# Designing a minibinder against a DUF2846 protein

The target is a DUF2846 domain-containing protein from Cytophagales.

Target sequence: MKAHVFLPALLLGRWAEVPPPLQDAPAHLVIYRQREFNGSAYAIRINGQKLGVLLPNRYLQLDLPPGRVKVESVRDYFSEKQTVQLEAQPGRTYYFKAVEDIDFLTRTLLLAPVSEAQGQRELQGIKPAPASRSAR

Starting binder sequence: QNYGVKNQYVVDGKVIFEYKGKTYTVDLSSLNTDDYDIKVVDVDEVGNKLTVTVFLRDKKDKSKTEFLTFKIPKQ

The two are predicted to dock like this:
Amino acid sequence: MKAHVFLPALLLGRWAEVPPPLQDAPAHLVIYRQREFNGSAYAIRINGQKLGVLLPNRYLQLDLPPGRVKVESVRDYFSEKQTVQLEAQPGRTYYFKAVEDIDFLTRTLLLAPVSEAQGQRELQGIKPAPASRSAR
Amino acid sequence: QNYGVKNQYVVDGKVIFEYKGKTYTVDLSSLNTDDYDIKVVDVDEVGNKLTVTVFLRDKKDKSKTEFLTFKIPKQ
Repeated sequence: MKAHVFLPALLLGRWAEVPPPLQDAPAHLVIYRQREFNGSAYAIRINGQKLGVLLPNRYLQLDLPPGRVKVESVRDYFSEKQTVQLEAQPGRTYYFKAVEDIDFLTRTLLLAPVSEAQGQRELQGIKPAPASRSAR
Repeated sequence: QNYGVKNQYVVDGKVIFEYKGKTYTVDLSSLNTDDYDIKVVDVDEVGNKLTVTVFLRDKKDKSKTEFLTFKIPKQ
């Protein structure tokens, strides 16, 4: 049995009390892109891991633990990336509308947060991206 | 395409833009607008209201970006 009250904590000098996980429900992320003419493909990364490639008229989704989330869109290795961060709450769904912007001297895919109502409405007719298909 | 937004510009702390043939204004006078690149990037029309999403990027540090949302009456 650990002397969790006195010896280990007092001897180590009390680094921040890590609060216990308050709940287990995942957060839900949805990143969607409307139909566009001649839109470029962008890789989407979540916390450094590639989730997939987002083309016009496609969406990506991911369930992940609550907490800090970094979402990035990148066209290619040499292109400027767009990054957004959020503190994802348990059981909550977050919608990001992906908007390609060319007017900032570069081509980037902006990840605009939108309400759940807007996201659900605009997702109608948008197809899932082939993120987990047997890619070569 | 461009979310139906045309002819946007910033003057006197306001963003002025055209949407479906009408001119709209959102007030950013709480910001020093000279410090930011500013662009309307979405207009969501629900009932008699528009929800306007504005993208900001700090001119001195382009990694500093923000989205602001405004609800205004549809004309």

All structures and binding outcomes here are inferred by computation rather than observed.

Trial 1. The binder receives D42W and F55Y. Its Asp42 forms a salt bridge with the target's Lys97 and a hydrogen bond with Gln118, while its Phe55, on the next strand, rests on target Leu110. For this variant, predicted binding is far worse, and the starting design remains the incumbent. No reliable binding pose emerges. Tryptophan cannot supply the charge that pairs with Lys97, a plausible cause, although the tyrosine may contribute.

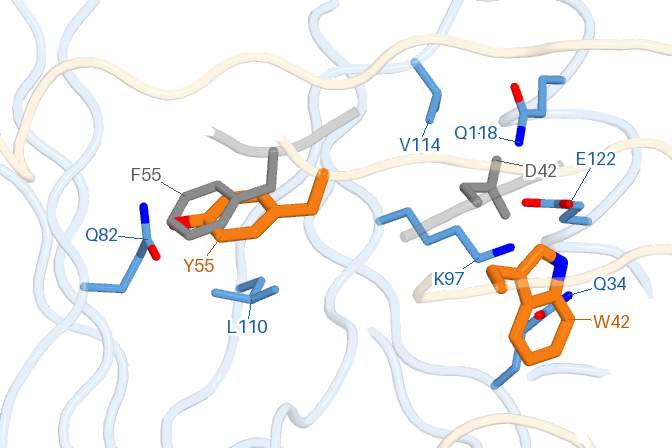
D42W and F55Y, with old side chains in gray, new ones in orange, and target residues, including Lys97, Leu110 and Gln118, in blue. Dashes in these pictures mark polar contacts in a single prediction; the text goes by what most predictions agree on, which may be fewer bonds.

Trial 2. D37H and D44E both fall on the binder's fourth strand. Asp37 has no stable contact, whereas Asp44 lies against target Gln118 and forms a salt bridge with Arg121. The variant's predicted affinity decreases relative to the incumbent. His37 now hydrogen-bonds to target Asp101 and touches Asp103, and Glu44 keeps the old partners, but the binder shifts. Accommodating the longer acid or the new histidine contacts may compromise the overall fit.

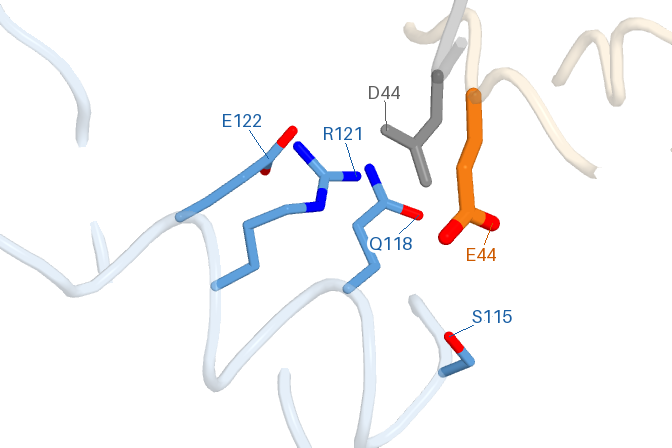
D44E beside target Gln118, Arg121 and Glu122.

Trial 3. E18K and E66Q replace glutamates on the binder's second and sixth strands, neither in lasting contact with the target. Due to these changes, the modelled interaction is reinforced, and the variant becomes the incumbent. Lys18 and Gln66 also lack lasting contacts, so the interface does not explain the gain. The binder's more positive charge might help at a distance.

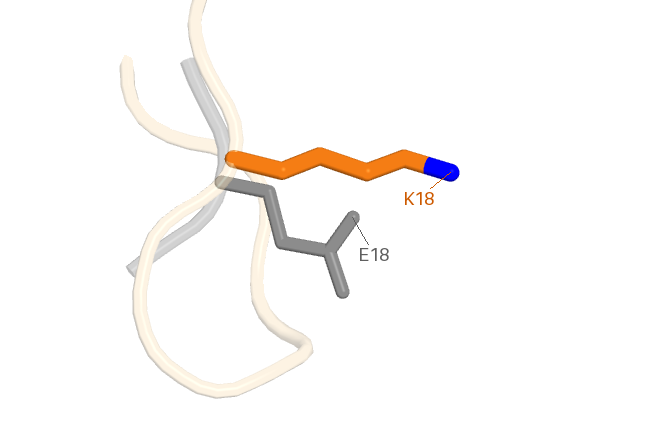
E18K, with no target residue near enough to be drawn.

Trial 4. Y3N and K62R alter binder loops. Tyr3 rests on target Val99, and Lys62 only grazes target Glu80. The variant is predicted to engage the target more strongly than the incumbent does, and both changes are carried forward. Asn3 gives up the Val99 contact, but Arg62 settles against Glu80 in a salt bridge, and the binder's Arg57 now pairs with Glu80 too. Arginine's broad guanidinium group suits a carboxylate, which may explain the gain, though Y3N could share the credit.

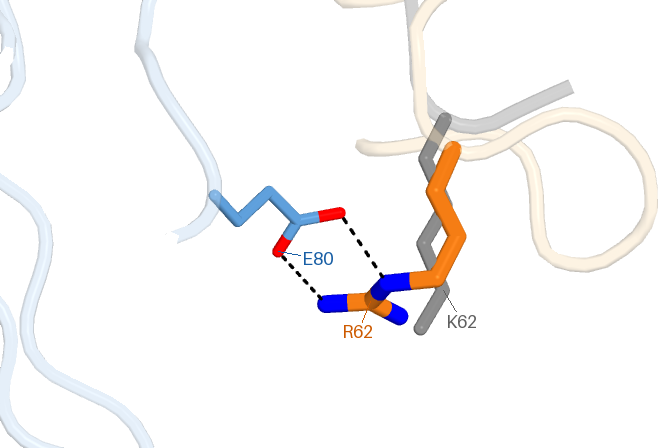
K62R beside target Glu80.

Trial 5. D42G and D44A shorten the binder aspartates that pair with target Lys97 and Arg121, respectively, and that both contact Gln118. Per the model, the changes probably impair recognition severely. The binder cannot be placed with confidence. Neither glycine nor alanine can form a salt bridge, and glycine may also loosen the strand.

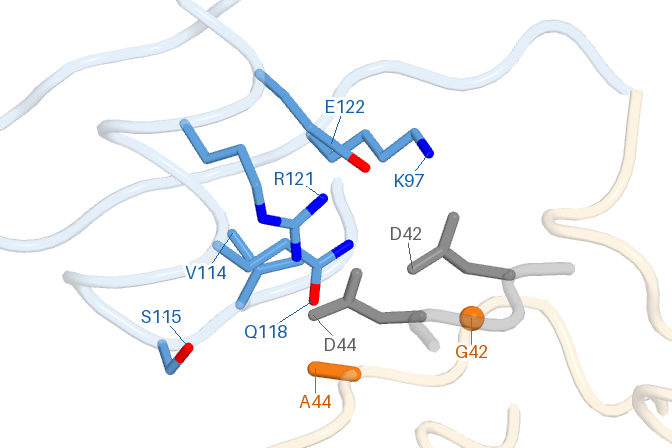
D42G and D44A near target Lys97, Gln118 and Arg121.

Trial 6. D42N converts the acid facing target Lys97 to an amide, and R62K returns the arginine on target Glu80 to lysine. Together they are a predicted loss for binding. Asn42 hydrogen-bonds to target Lys97 and Gln118 but forms no salt bridge, Lys62 scarcely reaches Glu80, and the pose moves. Weaker charge pairing at either site could be responsible.

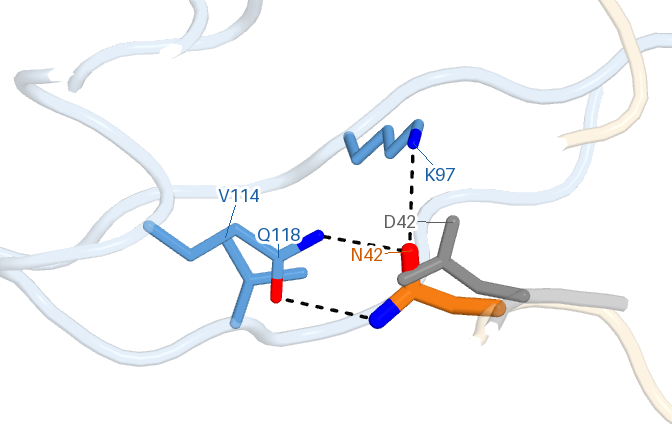
D42N with target Lys97, Val114 and Gln118.

Trial 7. The changes are K39E and F67L. The binder's Lys39, on the fourth strand, forms a salt bridge with target Asp101, and its Phe67, on the sixth, covers target Leu111, Ala112 and Pro113. For this variant, the computed interface binds far worse. No dependable pose is found. Glutamate would likely repel Asp101, and leucine offers less surface to the nonpolar patch.

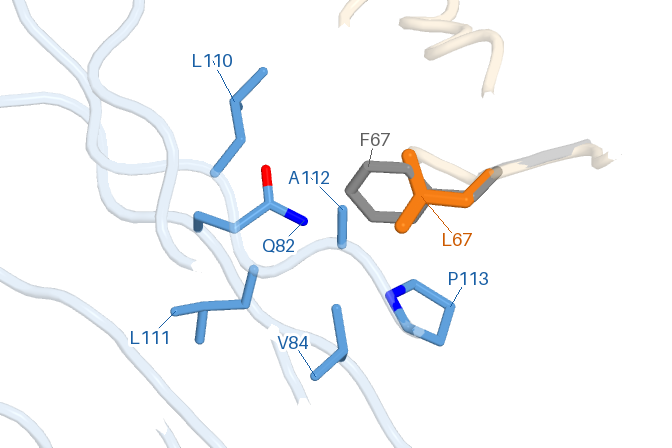
F67L laid onto the earlier design's pose, near target Leu111, Ala112 and Pro113.

Trial 8. K39E now comes with F67N, again replacing the lysine paired with target Asp101 and the ring covering target Leu111 to Pro113. Predicted affinity falls far below the incumbent's. The model settles on no convincing complex. Polar asparagine seems a poor match for a nonpolar surface, but this trial and the previous one share the charge reversal, so neither isolates the value of Phe67.

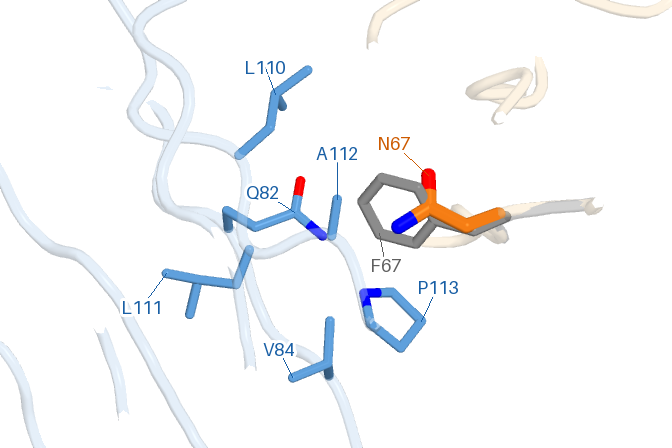
F67N laid onto the earlier design's pose, near target Leu111, Ala112 and Pro113.

Trial 9. N2K alters a binder loop residue that brushes target Glu36 and Val99, and D44W replaces the partner of target Arg121. Due to this pair, the predicted interaction is greatly undermined. The binder's placement becomes uncertain. A bulky, neutral indole at position 44 would forfeit the salt bridge and might crowd the target helix bearing Gln118 and Arg121; the part played by Lys2 is unknown.

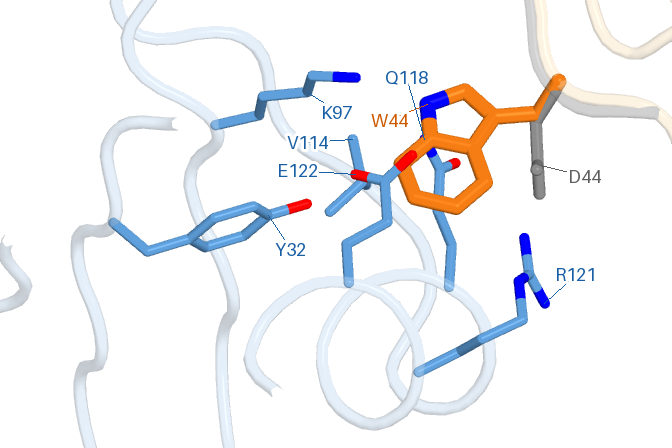
D44W laid onto the earlier design's pose, near target Gln118, Arg121 and Glu122.

Trial 10. K39N replaces the lysine on target Asp101, and T53F a fifth-strand threonine that only skims target Ala112. In the model, the variant engages the target far less strongly than the incumbent does. Asn39 hydrogen-bonds to Asp101, Phe53 lies against target Val114 and Gln118, and the binder's Phe55 gains contact with target Gln82. The added packing may fail to repay the lost salt bridge, or the new ring may itself fit poorly.

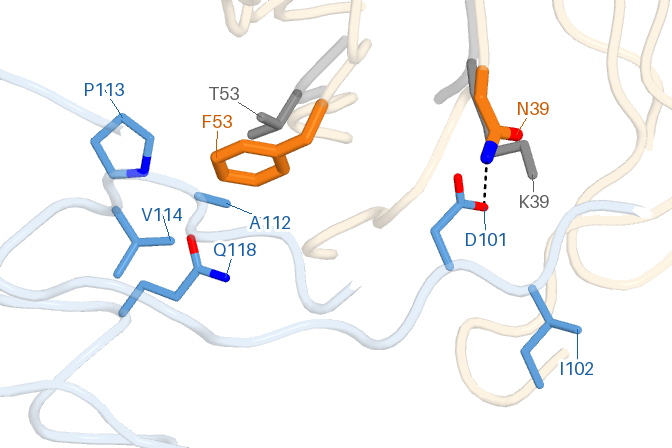
T53F and K39N with target Asp101, Ala112, Val114 and Gln118.

Trial 11. K39R and R62K exchange the kinds of basic side chain facing target Asp101 and Glu80. Per the model, the exchange probably impairs recognition. Arg39 forms salt bridges with target Asp101 and Asp103, though it no longer packs against Asp101, and Lys62 hardly meets Glu80. Net charge is unchanged, which suggests that side-chain shape matters too. As in trial 6, the weakened Glu80 contact is a candidate cause.

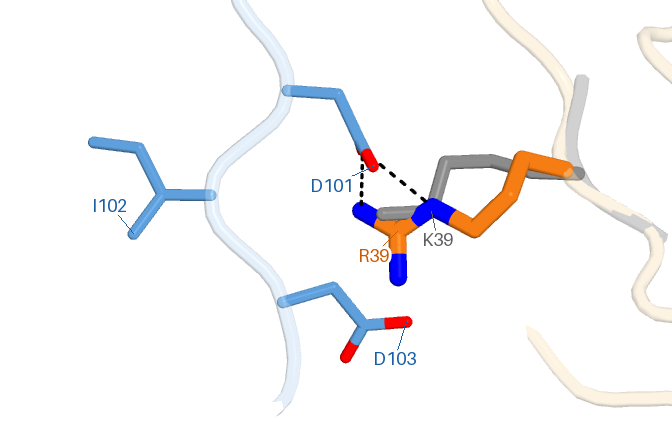
K39R beside target Asp101, Ile102 and Asp103.

Trial 12. K39L and R57K alter the binder's salt-bridge partners for target Asp101 and Glu80, respectively. The combination is a computed loss for binding. Leu39 rests on target Asp101 and Phe104 but offers no countercharge. Lys57 still pairs with Glu80, yet the binder's Arg62 loses its hold on that residue. Even a conservative change may thus disturb a neighbour, although either substitution could account for the result.

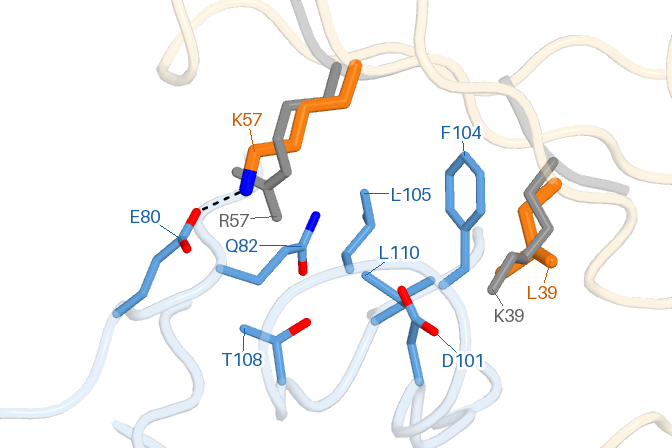
K39L and R57K with target Glu80, Asp101 and Phe104.

Trial 13. F55W and R57S both lie on the binder's fifth strand, where Phe55 contacts target Leu110 and Arg57 pairs with target Glu80. For this variant, the interface is predicted to bind worse. Trp55 stays on Leu110 without finding another partner, and Ser57 makes no consistent contact. The missing salt bridge is the simplest explanation, with the larger ring apparently failing to compensate.

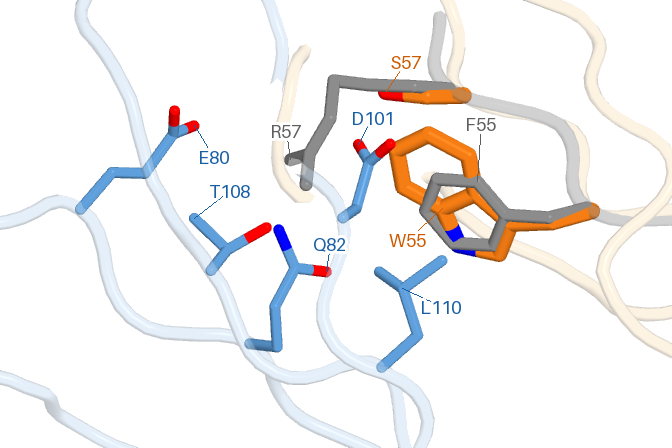
F55W and R57S with target Glu80, Gln82 and Leu110.

Trial 14. D42W replaces the aspartate held by target Lys97 and Gln118, and V46T a valine on the same strand in marginal contact with target Arg121. Modelled affinity decreases sharply relative to the incumbent. No trustworthy pose results. The resemblance to trial 1, despite a different companion change, points toward position 42.

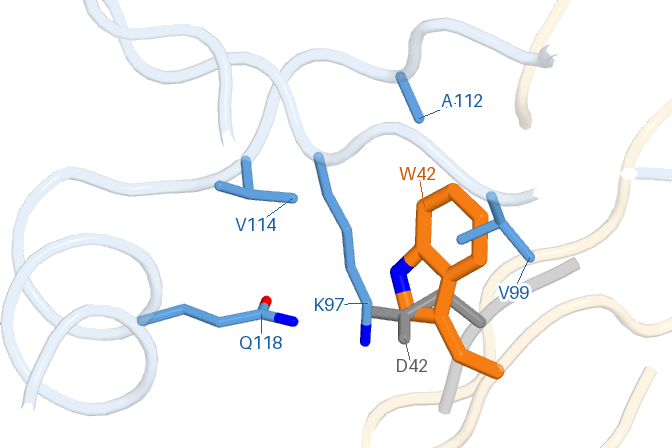
D42W near target Lys97, Val114 and Gln118.

Trial 15. D42W is combined with R62N, altering the binder's partners for target Lys97 and Glu80. Due to these changes, the computed interaction is heavily undermined. The complex is too uncertain for contacts to be read. Both replacements are neutral, so charge pairing is presumably lost at separate parts of the interface.

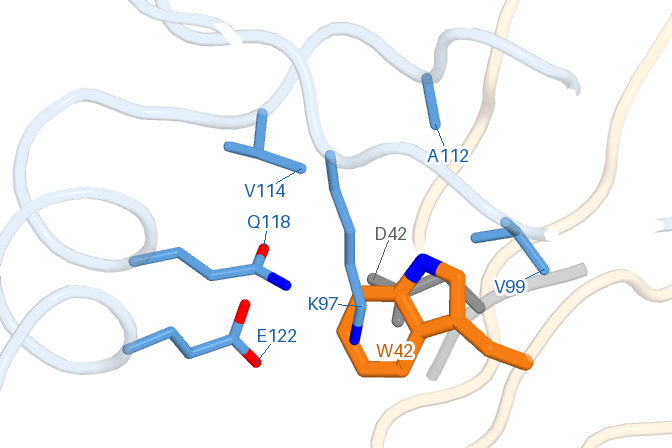
D42W among target Lys97, Val99, Gln118 and Glu122.

Trial 16. D44E lengthens the acid paired with target Arg121, and R57P replaces the strand arginine paired with target Glu80. The variant is expected to engage the target much less strongly than the incumbent does. It has no well-defined bound position. Proline removes both a charge and a backbone hydrogen-bond donor, and may distort the strand. Glu44 keeps its contacts in trial 2, which makes proline the stronger suspect without clearing D44E.

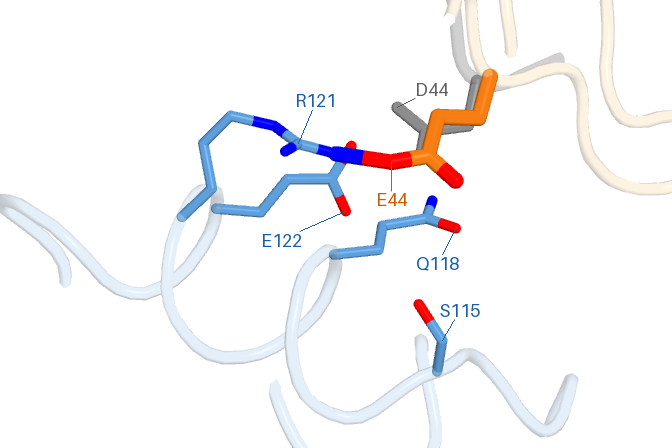
D44E with target Ser115, Gln118 and Arg121.

Trial 17. D42Y and R62V replace the binder's aspartate on target Lys97 and its arginine on target Glu80. Per the model, recognition probably suffers greatly. No credible pose appears. As in trial 15, an aromatic ring at position 42 and a short, neutral residue at 62 seem unable to stand in for the charged side chains.

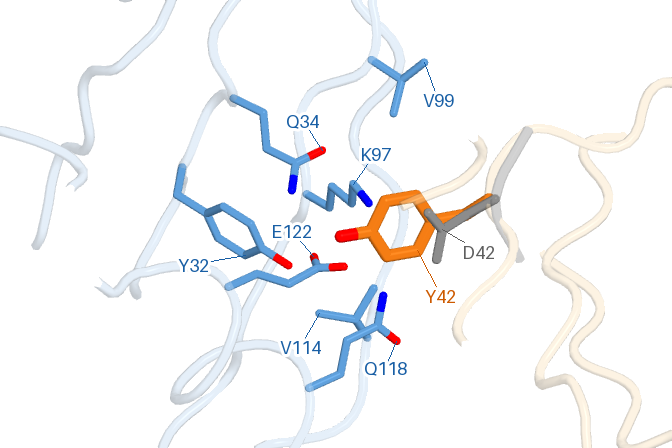
D42Y laid onto the earlier design's pose, near target Lys97, Val114 and Gln118.

Trial 18. D42N and R57F alter binder residues that form salt bridges with target Lys97 and Glu80, respectively. The pair is a large predicted loss for binding. Asn42 hydrogen-bonds to target Lys97 and Gln118, while Phe57 turns to target Leu110. The binder shifts, so that its Phe55 reaches target Ala112 and its Phe67 leaves Leu111 and Ala112. Lost charge pairing and displaced packing probably both contribute.

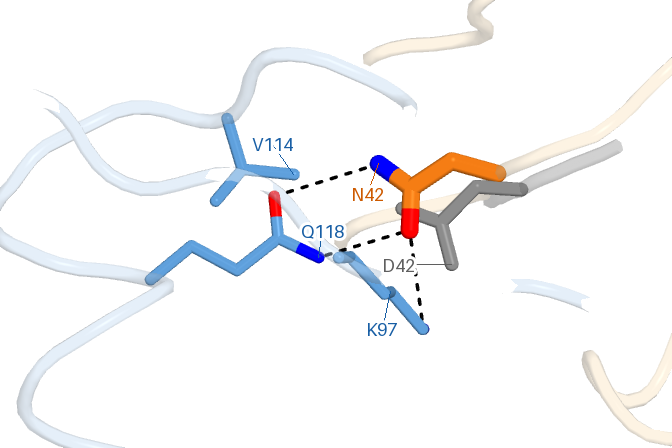
D42N beside target Lys97, Val114 and Gln118.

The best design overall is the incumbent from trial 4, carrying Y3N, E18K, K62R and E66Q. It is predicted to bind far better than the starting design, and its interface is modelled with confidence.

Final binder sequence: QNNGVKNQYVVDGKVIFKYKGKTYTVDLSSLNTDDYDIKVVDVDEVGNKLTVTVFLRDKKDRSKTQFLTFKIPKQ

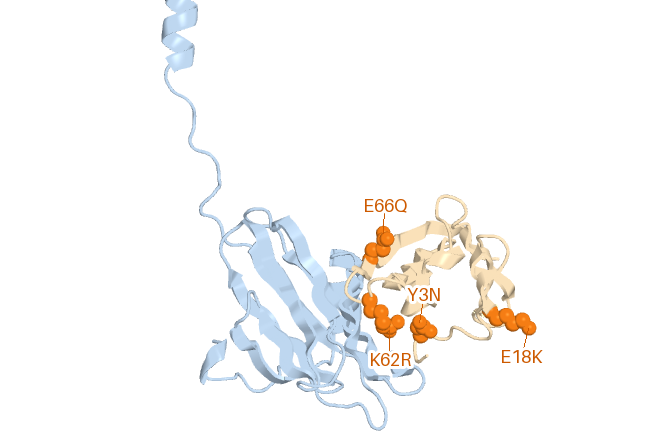
The final complex, with the target in pale blue, the binder in pale orange, and side chains that differ from the start as orange spheres.

The predictions favor a binder that matches this target's charges while covering its nonpolar patch. Short acids suit binder positions 42 and 44, facing target Lys97, Gln118 and Arg121, despite the like charge of nearby Glu122. Lysine suits position 39, opposite target Asp101, and arginines suit 57 and 62, around target Glu80. The binder's Phe55 and Phe67 cover target Leu110 to Pro113, and its Thr65, never varied, hydrogen-bonds to target Gln82.

The predictions disfavor variants that neutralize or reverse these charges, put bulky rings at 42 or 44, substitute lysine for the arginines at 57 or 62, or place proline in the fifth strand. New packing does not rescue any variant that gives up a salt bridge. Because every trial makes two changes, each preference at a single position remains an inference.